User: A leucine sits right beside an aspartate at the start of one helix in my target, a cytochrome c from Spirosomataceae. How does an 87-residue minibinder fit around it?

Target: MNKYLKVPVLVLSALFLLSSCQSAEQIKLEQYYIGGKVIYEQNCANCHQKDGKGLQNLYPPLAGSDYLQNKAQVIRVIKNGLTGAIKVNGKIYNQPMPANSQLQNLDIAEVVTYIYNEWANEKEITTVEEVEKALKQP

Starting binder: SAEAQIKEIDEYFDGLFKIADKLTKPDAEEIIVQLRYYREMGKITLEKMIKSGKYSRETLAGEDRVYLVFSSHVNSIEKVLFALYGN

Folding the sequences together gives this model.
Amino acid sequence: MNKYLKVPVLVLSALFLLSSCQSAEQIKLEQYYIGGKVIYEQNCANCHQKDGKGLQNLYPPLAGSDYLQNKAQVIRVIKNGLTGAIKVNGKIYNQPMPANSQLQNLDIAEVVTYIYNEWANEKEITTVEEVEKALKQP
Amino acid sequence: SAEAQIKEIDEYFDGLFKIADKLTKPDAEEIIVQLRYYREMGKITLEKMIKSGKYSRETLAGEDRVYLVFSSHVNSIEKVLFALYGN
């Protein structure tokens, strides 16, 4: 007579838990994306443009950029700036990129999440821990 | 006016950010991310209502339900922050 669990209840509970886990990850990505977009528009879009296509020979694209293959380096460049010639998609760019010393690790985590979700097909956040690790490397 | 309402959203969240800055780093990060998100969603919703120029019962009811869910999440965060570090 007394059954502690029934198969229909157990199955419904499992489906709900799985749906909640997927929803939580998607919500967290959306939260980082929205915050990161604001940071990008305030700190990056003047040069790289809102569409990430850059500006001719002055500012390299982020959209379709082979430079995005090394996220740790991108994190360091965002924080510390970049001088000297670089090659992006076979083109040479030599306009200095200013440092963003005012951006904290969370700011960088959010803006990198935005950049990579928008232009590198990543569906996961960049964590603060990832940013901390990248910035500890020389 | 619309500018005044957007300014009120910014001032409200600036107050919450000041309290959130008192949290230790791991807890503060999650709360700050959520506050940034809800601030922007509140502005986006308000701007859409202003641009549509529509305050019909059907439009308002749909947007009111989204706004109620949004307000509930922000109110929960506010209560936790005030319980920990309020006045």
């Amino acid at each position: 007579m007394n059954k502690y669990l029934k198969v229909p209840v157990l199955v419904l509970s499992a489906l709900f838990l799985l749906s909640s886990c997927q929803s939580a990850e998607q919500i967290k990505l959306e939260q980082y994306y929205i915050g990161g977009k604001v940071i990008y528009e305030q700190n990056c879009a003047n040069c790289h443009q809102k569409d990430g296509k850059g500006l001719q020979n002055l500012y390299p694209p982020l959209a379709g950029s082979d430079y995005l293959q090394n996220k740790a380096q991108v994190i360091r460049v965002i924080k510390n700036g970049l001088t000297g010639a670089i090659k992006v998609n076979g083109k040479i760019y030599n306009q200095p990129m200013p440092a963003n010393s005012q951006l904290q690790n969370l700011d960088i985590a959010e803006v990198v999440t935005y950049i990579y979700n928008e232009w590198a097909n990543e569906k996961e956040i960049t964590t603060v821990e990832e940013v901390e690790k990248a910035l500890k490397q020389p | 006016s619309a500018e005044a309402q957007i300014k009120e959203i910014d001032e409200y969240f600036d107050g919450l950010f000041k309290i959130a800055d008192k949290l230790t780093k791991p807890d503060a990060e999650e709360i700050i991310v959520q506050l940034r998100y809800y601030r922007e969603m509140g502005k986006i919703t308000l701007e859409k209502m202003i641009k549509s120029g529509k305050y019909s019962r059907e439009t308002l009811a749909g947007e009111d339900r989204v706004y109620l869910v949004f307000s509930s999440h922000v109110n929960s965060i506010e209560k936790v922050l005030f319980a920990l570090y309020g006045n």

Expert: That leucine is the target's L106, and the binder's second helix meets it with E29, I32 and V33. The binder's R36 forms salt bridges with target D107 and E110, while its Y37 and E40 rest on the target helix running from E30 to V38. All structures and binding effects here come from a prediction model, with none measured in a laboratory. Each step edits the baseline, the best binder so far.

User: What does V33M+Q34L+Y37Q do?

Expert: It is predicted to be strongly deleterious, leaving no reliable placement. In the baseline, V33 nestles against target Q31, Y32 and L106, and Q34 grazes Q31. Y37 hydrogen-bonds to target E30 and lies against Q31 and I34. Methionine may crowd the valine's space, and glutamine lacks tyrosine's broad face.

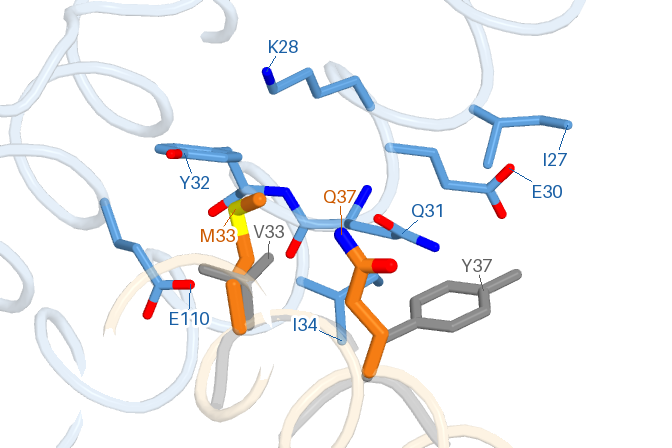
Y37Q and V33M laid onto the baseline pose near target E30, Q31, Y32 and I34, with old side chains gray, new ones orange and target residues blue. In every panel, a dashed line is a polar contact in that particular model; the discussion ignores those that don't recur across predictions.

User: And V33R+M49L+K51L?

Expert: This is computed to be highly unfavorable, and the docking becomes uncertain. M49 and K51, further along helix 2, have no stable target contact to lose. Suspicion falls on the long, charged arginine replacing a compact valine beside target L106.

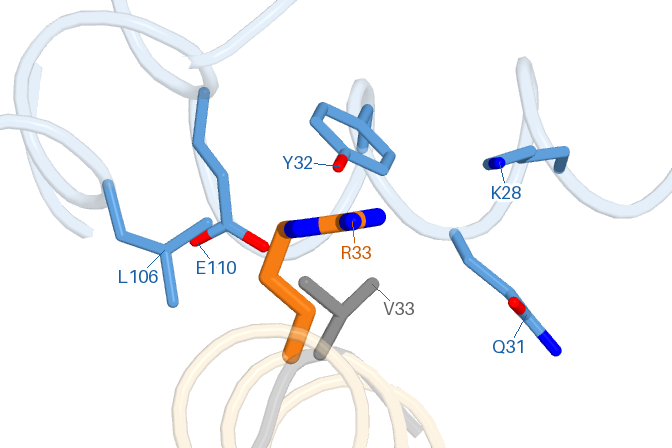
V33R laid onto the baseline pose near target Q31, Y32 and L106.

User: What about E30K+Y37Q?

Expert: The pair is predicted to be severely deleterious, with no dependable pose. The binder's E30 forms a salt bridge with target K28, which lysine would tend to repel. The ring that covers target Q31 and I34 goes too.

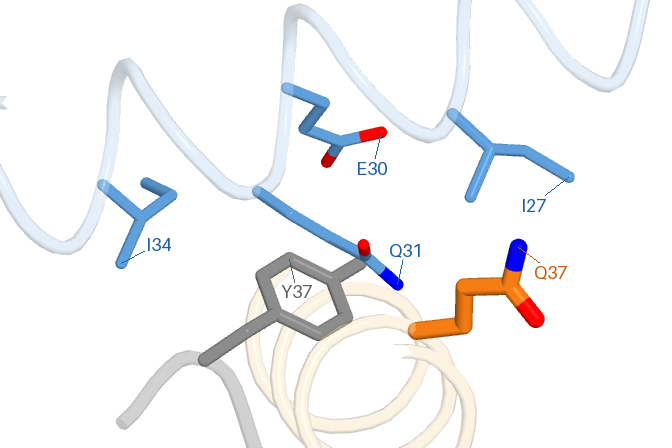
Y37Q laid onto the baseline pose near target E30, Q31 and I34.

User: How does S1G+V33Q fare?

Expert: It is computed to be very unfavorable, and the model cannot settle on an arrangement. S1, at the binder's tip, has no lasting contact. The likelier cause is a polar amide where valine meets target Y32 and L106.

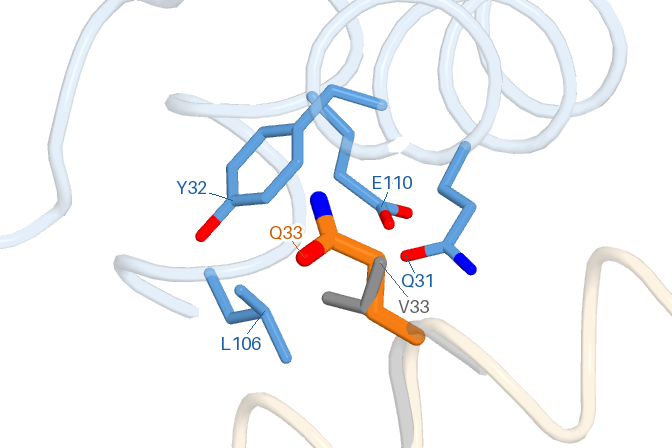
V33Q laid onto the baseline pose near target Q31, Y32 and L106.

User: Next, V33G+Y37I?

Expert: These edits are predicted to be strongly deleterious, again without a trustworthy pose. Glycine removes the side chain touching target L106 and tends to loosen helices. Isoleucine stays hydrophobic but cannot make tyrosine's hydrogen bond to target E30.

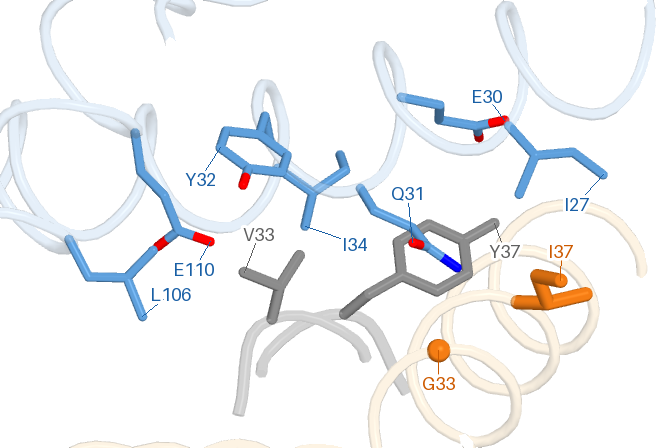
Y37I and V33G laid onto the baseline pose near target E30, I34 and L106.

User: What happens with I32V+R36I+Y38R?

Expert: The set is computed to be highly unfavorable, and its placement is unresolved. Isoleucine cannot replace arginine's salt bridges to target D107 and E110. Valine offers less reach toward target L106, while the binder's Y38 only brushes Q31 to begin with.

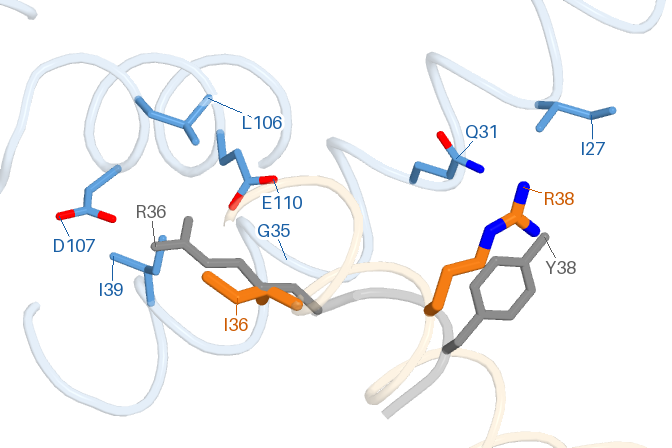
R36I and Y38R laid onto the baseline pose near target Q31, D107 and E110.

User: And E29H+R36Y?

Expert: That is predicted to be severely deleterious, with no clear docking. Tyrosine has arginine's bulk but no positive charge for the two target carboxylates. Histidine may also sit poorly where E29 lies along target L106 and V128.

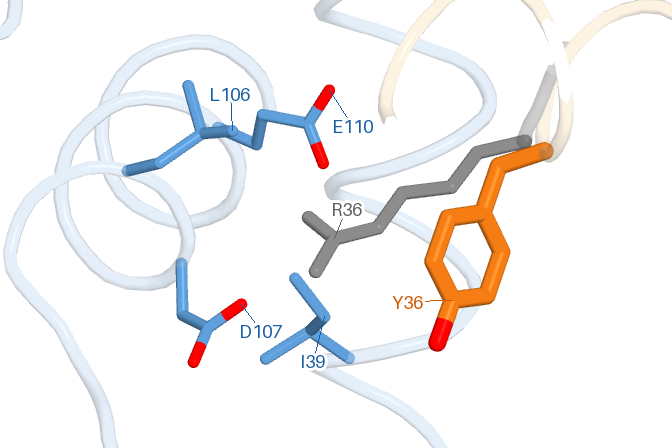
R36Y laid onto the baseline pose near target D107 and E110.

User: What about E29Q+I32V+R36Q?

Expert: This combination is computed to be very unfavorable and yields no reliable complex. The first two edits are chemically mild changes beside target L106. That points toward the lost charge at 36, though this step does not isolate it.

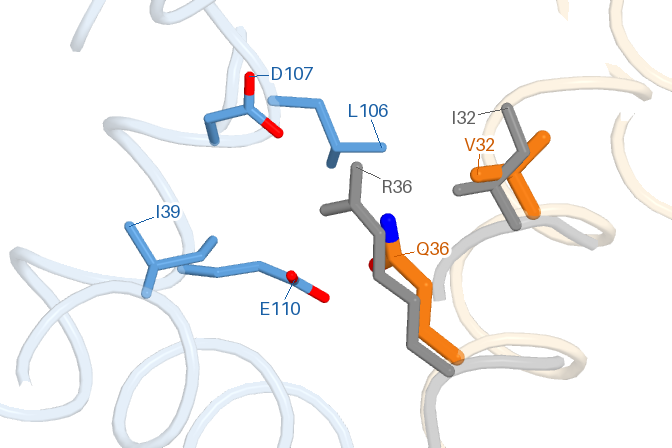
R36Q and I32V laid onto the baseline pose near target L106, D107 and E110.

User: How about E30K+Q34E?

Expert: It is predicted to be deleterious, though less drastically. The binder docks in a shifted pose, and its E34 grazes target Q31 as the glutamine does. K30 finds no regular partner, so losing the bridge to target K28 plausibly contributes.

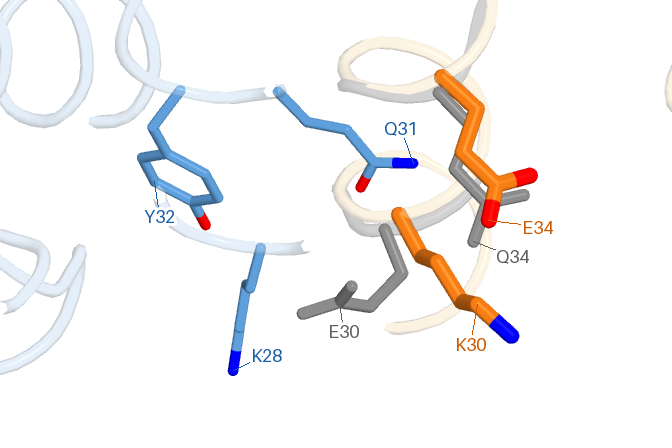
Q34E and E30K near target K28, Q31 and Y32.

User: What does A4E+Q5E do?

Expert: This pair is predicted to be beneficial and becomes the baseline. The pose shifts, but neither helix 1 position holds a target contact before or after, so contacts don't explain the gain. Glutamates near a helix's N-terminus can stabilize it, which is one possibility.

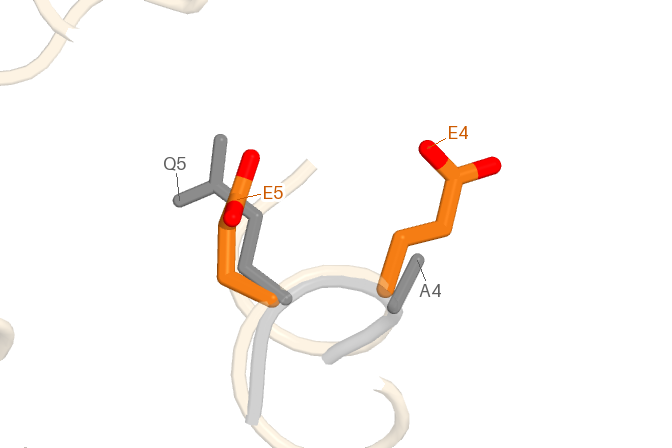
Q5E and A4E, with no target residue near enough to draw.

User: From there, Q34R+E40W?

Expert: The result is computed to be unfavorable. The binder's R34 still only skims target Q31. E40 lies against target I34 and V38, whereas tryptophan keeps only I34, so a larger hydrophobic group does not necessarily cover more of this patch.

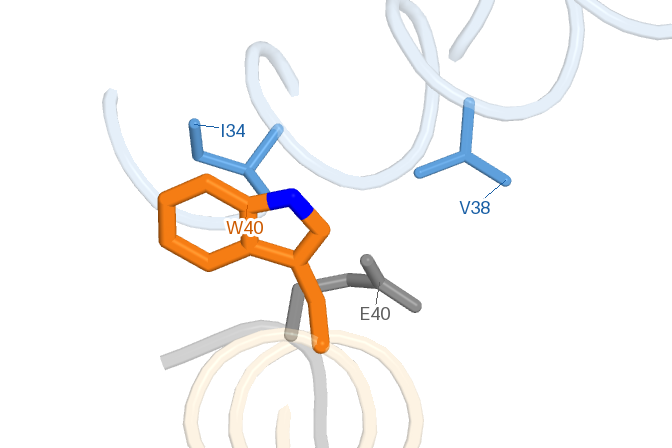
E40W near target I34 and V38.

User: And Q34R+E40Q?

Expert: This too is computed to be unfavorable. Q40 keeps both target I34 and V38, and R34 remains marginal, but the pose shifts and the binder's E29 loses target L106. Both of these steps share Q34R and remove the charge at 40, so either could be responsible.

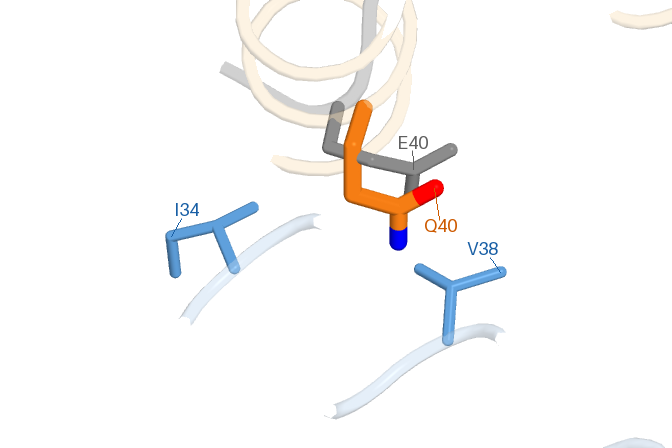
E40Q near target I34 and V38.

User: What about E29D+V80K?

Expert: It is predicted to be neutral, so the baseline stays. In a different pose, the shorter aspartate keeps target L106 but lets go of V128, suggesting that contact is dispensable. Position 80, in helix 3, has no consistent target contact with either side chain.

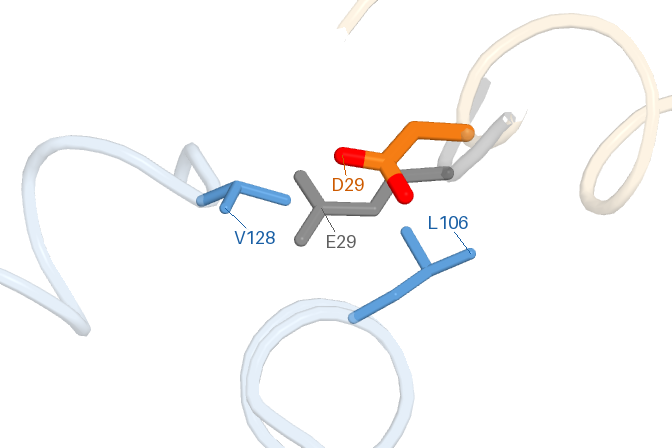
E29D near target L106 and V128, with the old binder laid onto the new pose.

User: How does E29K+V33E fare?

Expert: The pair is predicted to be strongly deleterious, and no pose is convincing. Glutamate at 33 would put a charge against target Y32 and L106, probably at the cost of shedding water. Lysine also reverses the charge beside target L106 and V128.

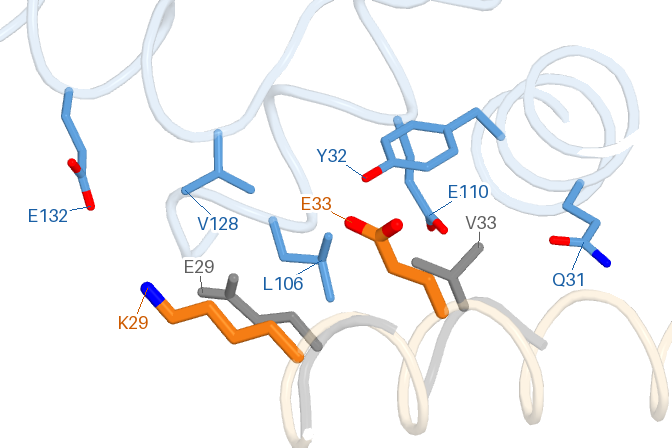
V33E and E29K laid onto the baseline pose near target Y32, L106 and V128.

User: And E29S+I32Q+Y38Q?

Expert: These are computed to be highly unfavorable, leaving the binder's position uncertain. Serine is short and glutamine polar, so two contacts with target L106 probably weaken together. Losing the ring at 38, only lightly against target Q31, may also matter.

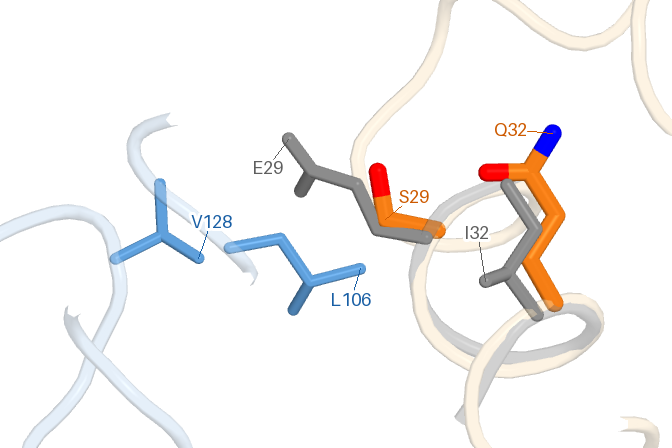
E29S and I32Q laid onto the baseline pose near target L106 and V128.

User: What happens with R36E+Y37F?

Expert: It is predicted to be severely deleterious, without a credible docking. Glutamate would face like charges at target D107 and E110. Phenylalanine keeps the ring but drops the hydroxyl that can bond to target E30, a cost that cannot be separated here.

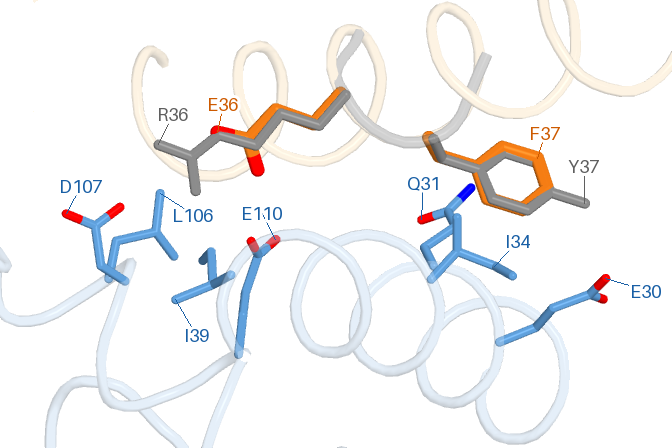
Y37F and R36E laid onto the baseline pose near target E30, D107 and E110.

User: How about I32E+R36Y+E40L?

Expert: The set is computed to be very unfavorable, with no dependable placement. It puts a charge beside target L106 and removes arginine's salt bridges. Leucine might suit target I34 and V38, but any such effect is masked.

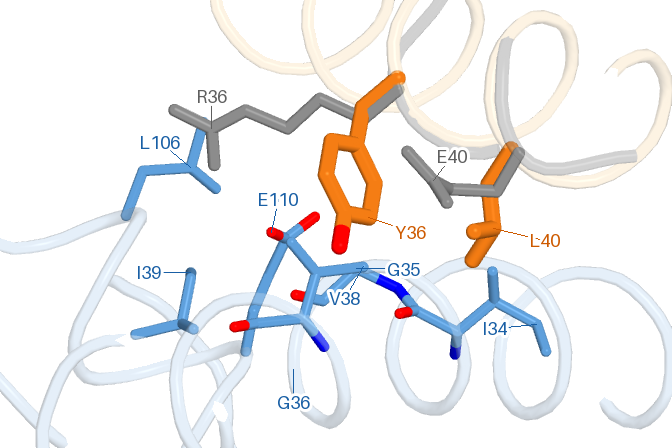
R36Y and E40L laid onto the baseline pose near target I34, V38 and E110.

User: And I19V+P26E+E63Q?

Expert: This is predicted to be strongly beneficial and becomes the baseline. None of the three original residues has a stable target contact. Now the pose shifts, and helix 1 engages the target's N-terminal stretch: V19 touches Y4, the binder's Y12 rests on Y4 and hydrogen-bonds to its backbone, and the binder's I9 meets V11.

That added surface probably explains the gain, but no single edit can be credited. Q63 in helix 3 stays out of contact, and E26 in helix 2 even sits near a like charge, target E129.

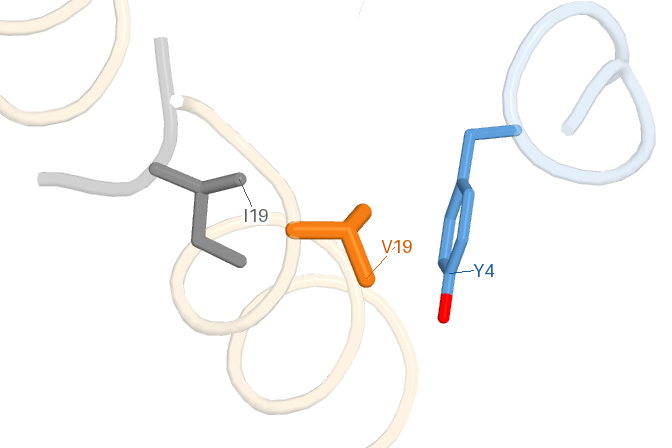
I19V near target Y4, with the old binder laid onto the new pose.

User: Which design is best overall?

Expert: The one carrying A4E+Q5E+I19V+P26E+E63Q. It is predicted to be far better than the start, with a confidently modelled interface.

Final binder: SAEEEIKEIDEYFDGLFKVADKLTKEDAEEIIVQLRYYREMGKITLEKMIKSGKYSRETLAGQDRVYLVFSSHVNSIEKVLFALYGN

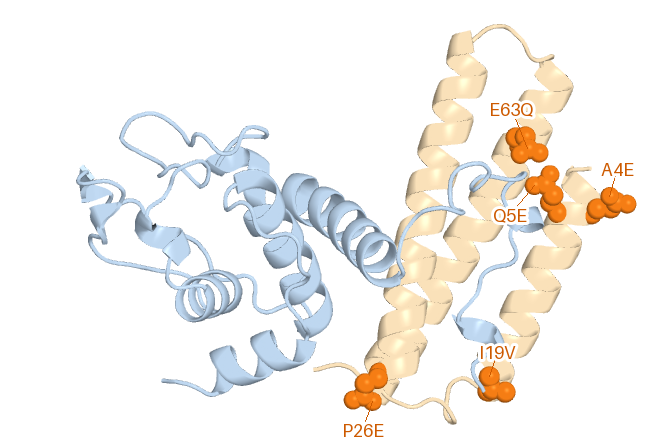
The final complex, target pale blue and binder pale orange, with side chains that differ from the start as orange spheres.

User: So what does this target want from a binder?

Expert: The predictions favor keeping the center of helix 2, though these positions are only ever edited in combinations. Target L106 is best served by compact hydrophobic side chains, I32 and V33, with an acidic residue at 29 alongside. Target D107 and E110 call for a positive partner, R36. Y37 supplies a ring for target Q31 and I34 and a hydrogen bond for target E30, while E40 covers target I34 and V38.

They also favor a largely nonpolar surface for the target's N-terminal stretch. The binder's Y12, L16, V19 and I31 gather around target Y4, its Q34 bonds to the backbone of L5, and its Y38 and F70 meet L12. At the edges, the binder's K25 pairs with target E132, and its F82 and N87 reach target Q104.

The edits to avoid, by these predictions, are those that remove the charge at 36, replace the tyrosine at 37, make 32 polar, or put a long, polar or glycine residue at 33. Both computed gains come from positions that start out of contact, with that center left intact.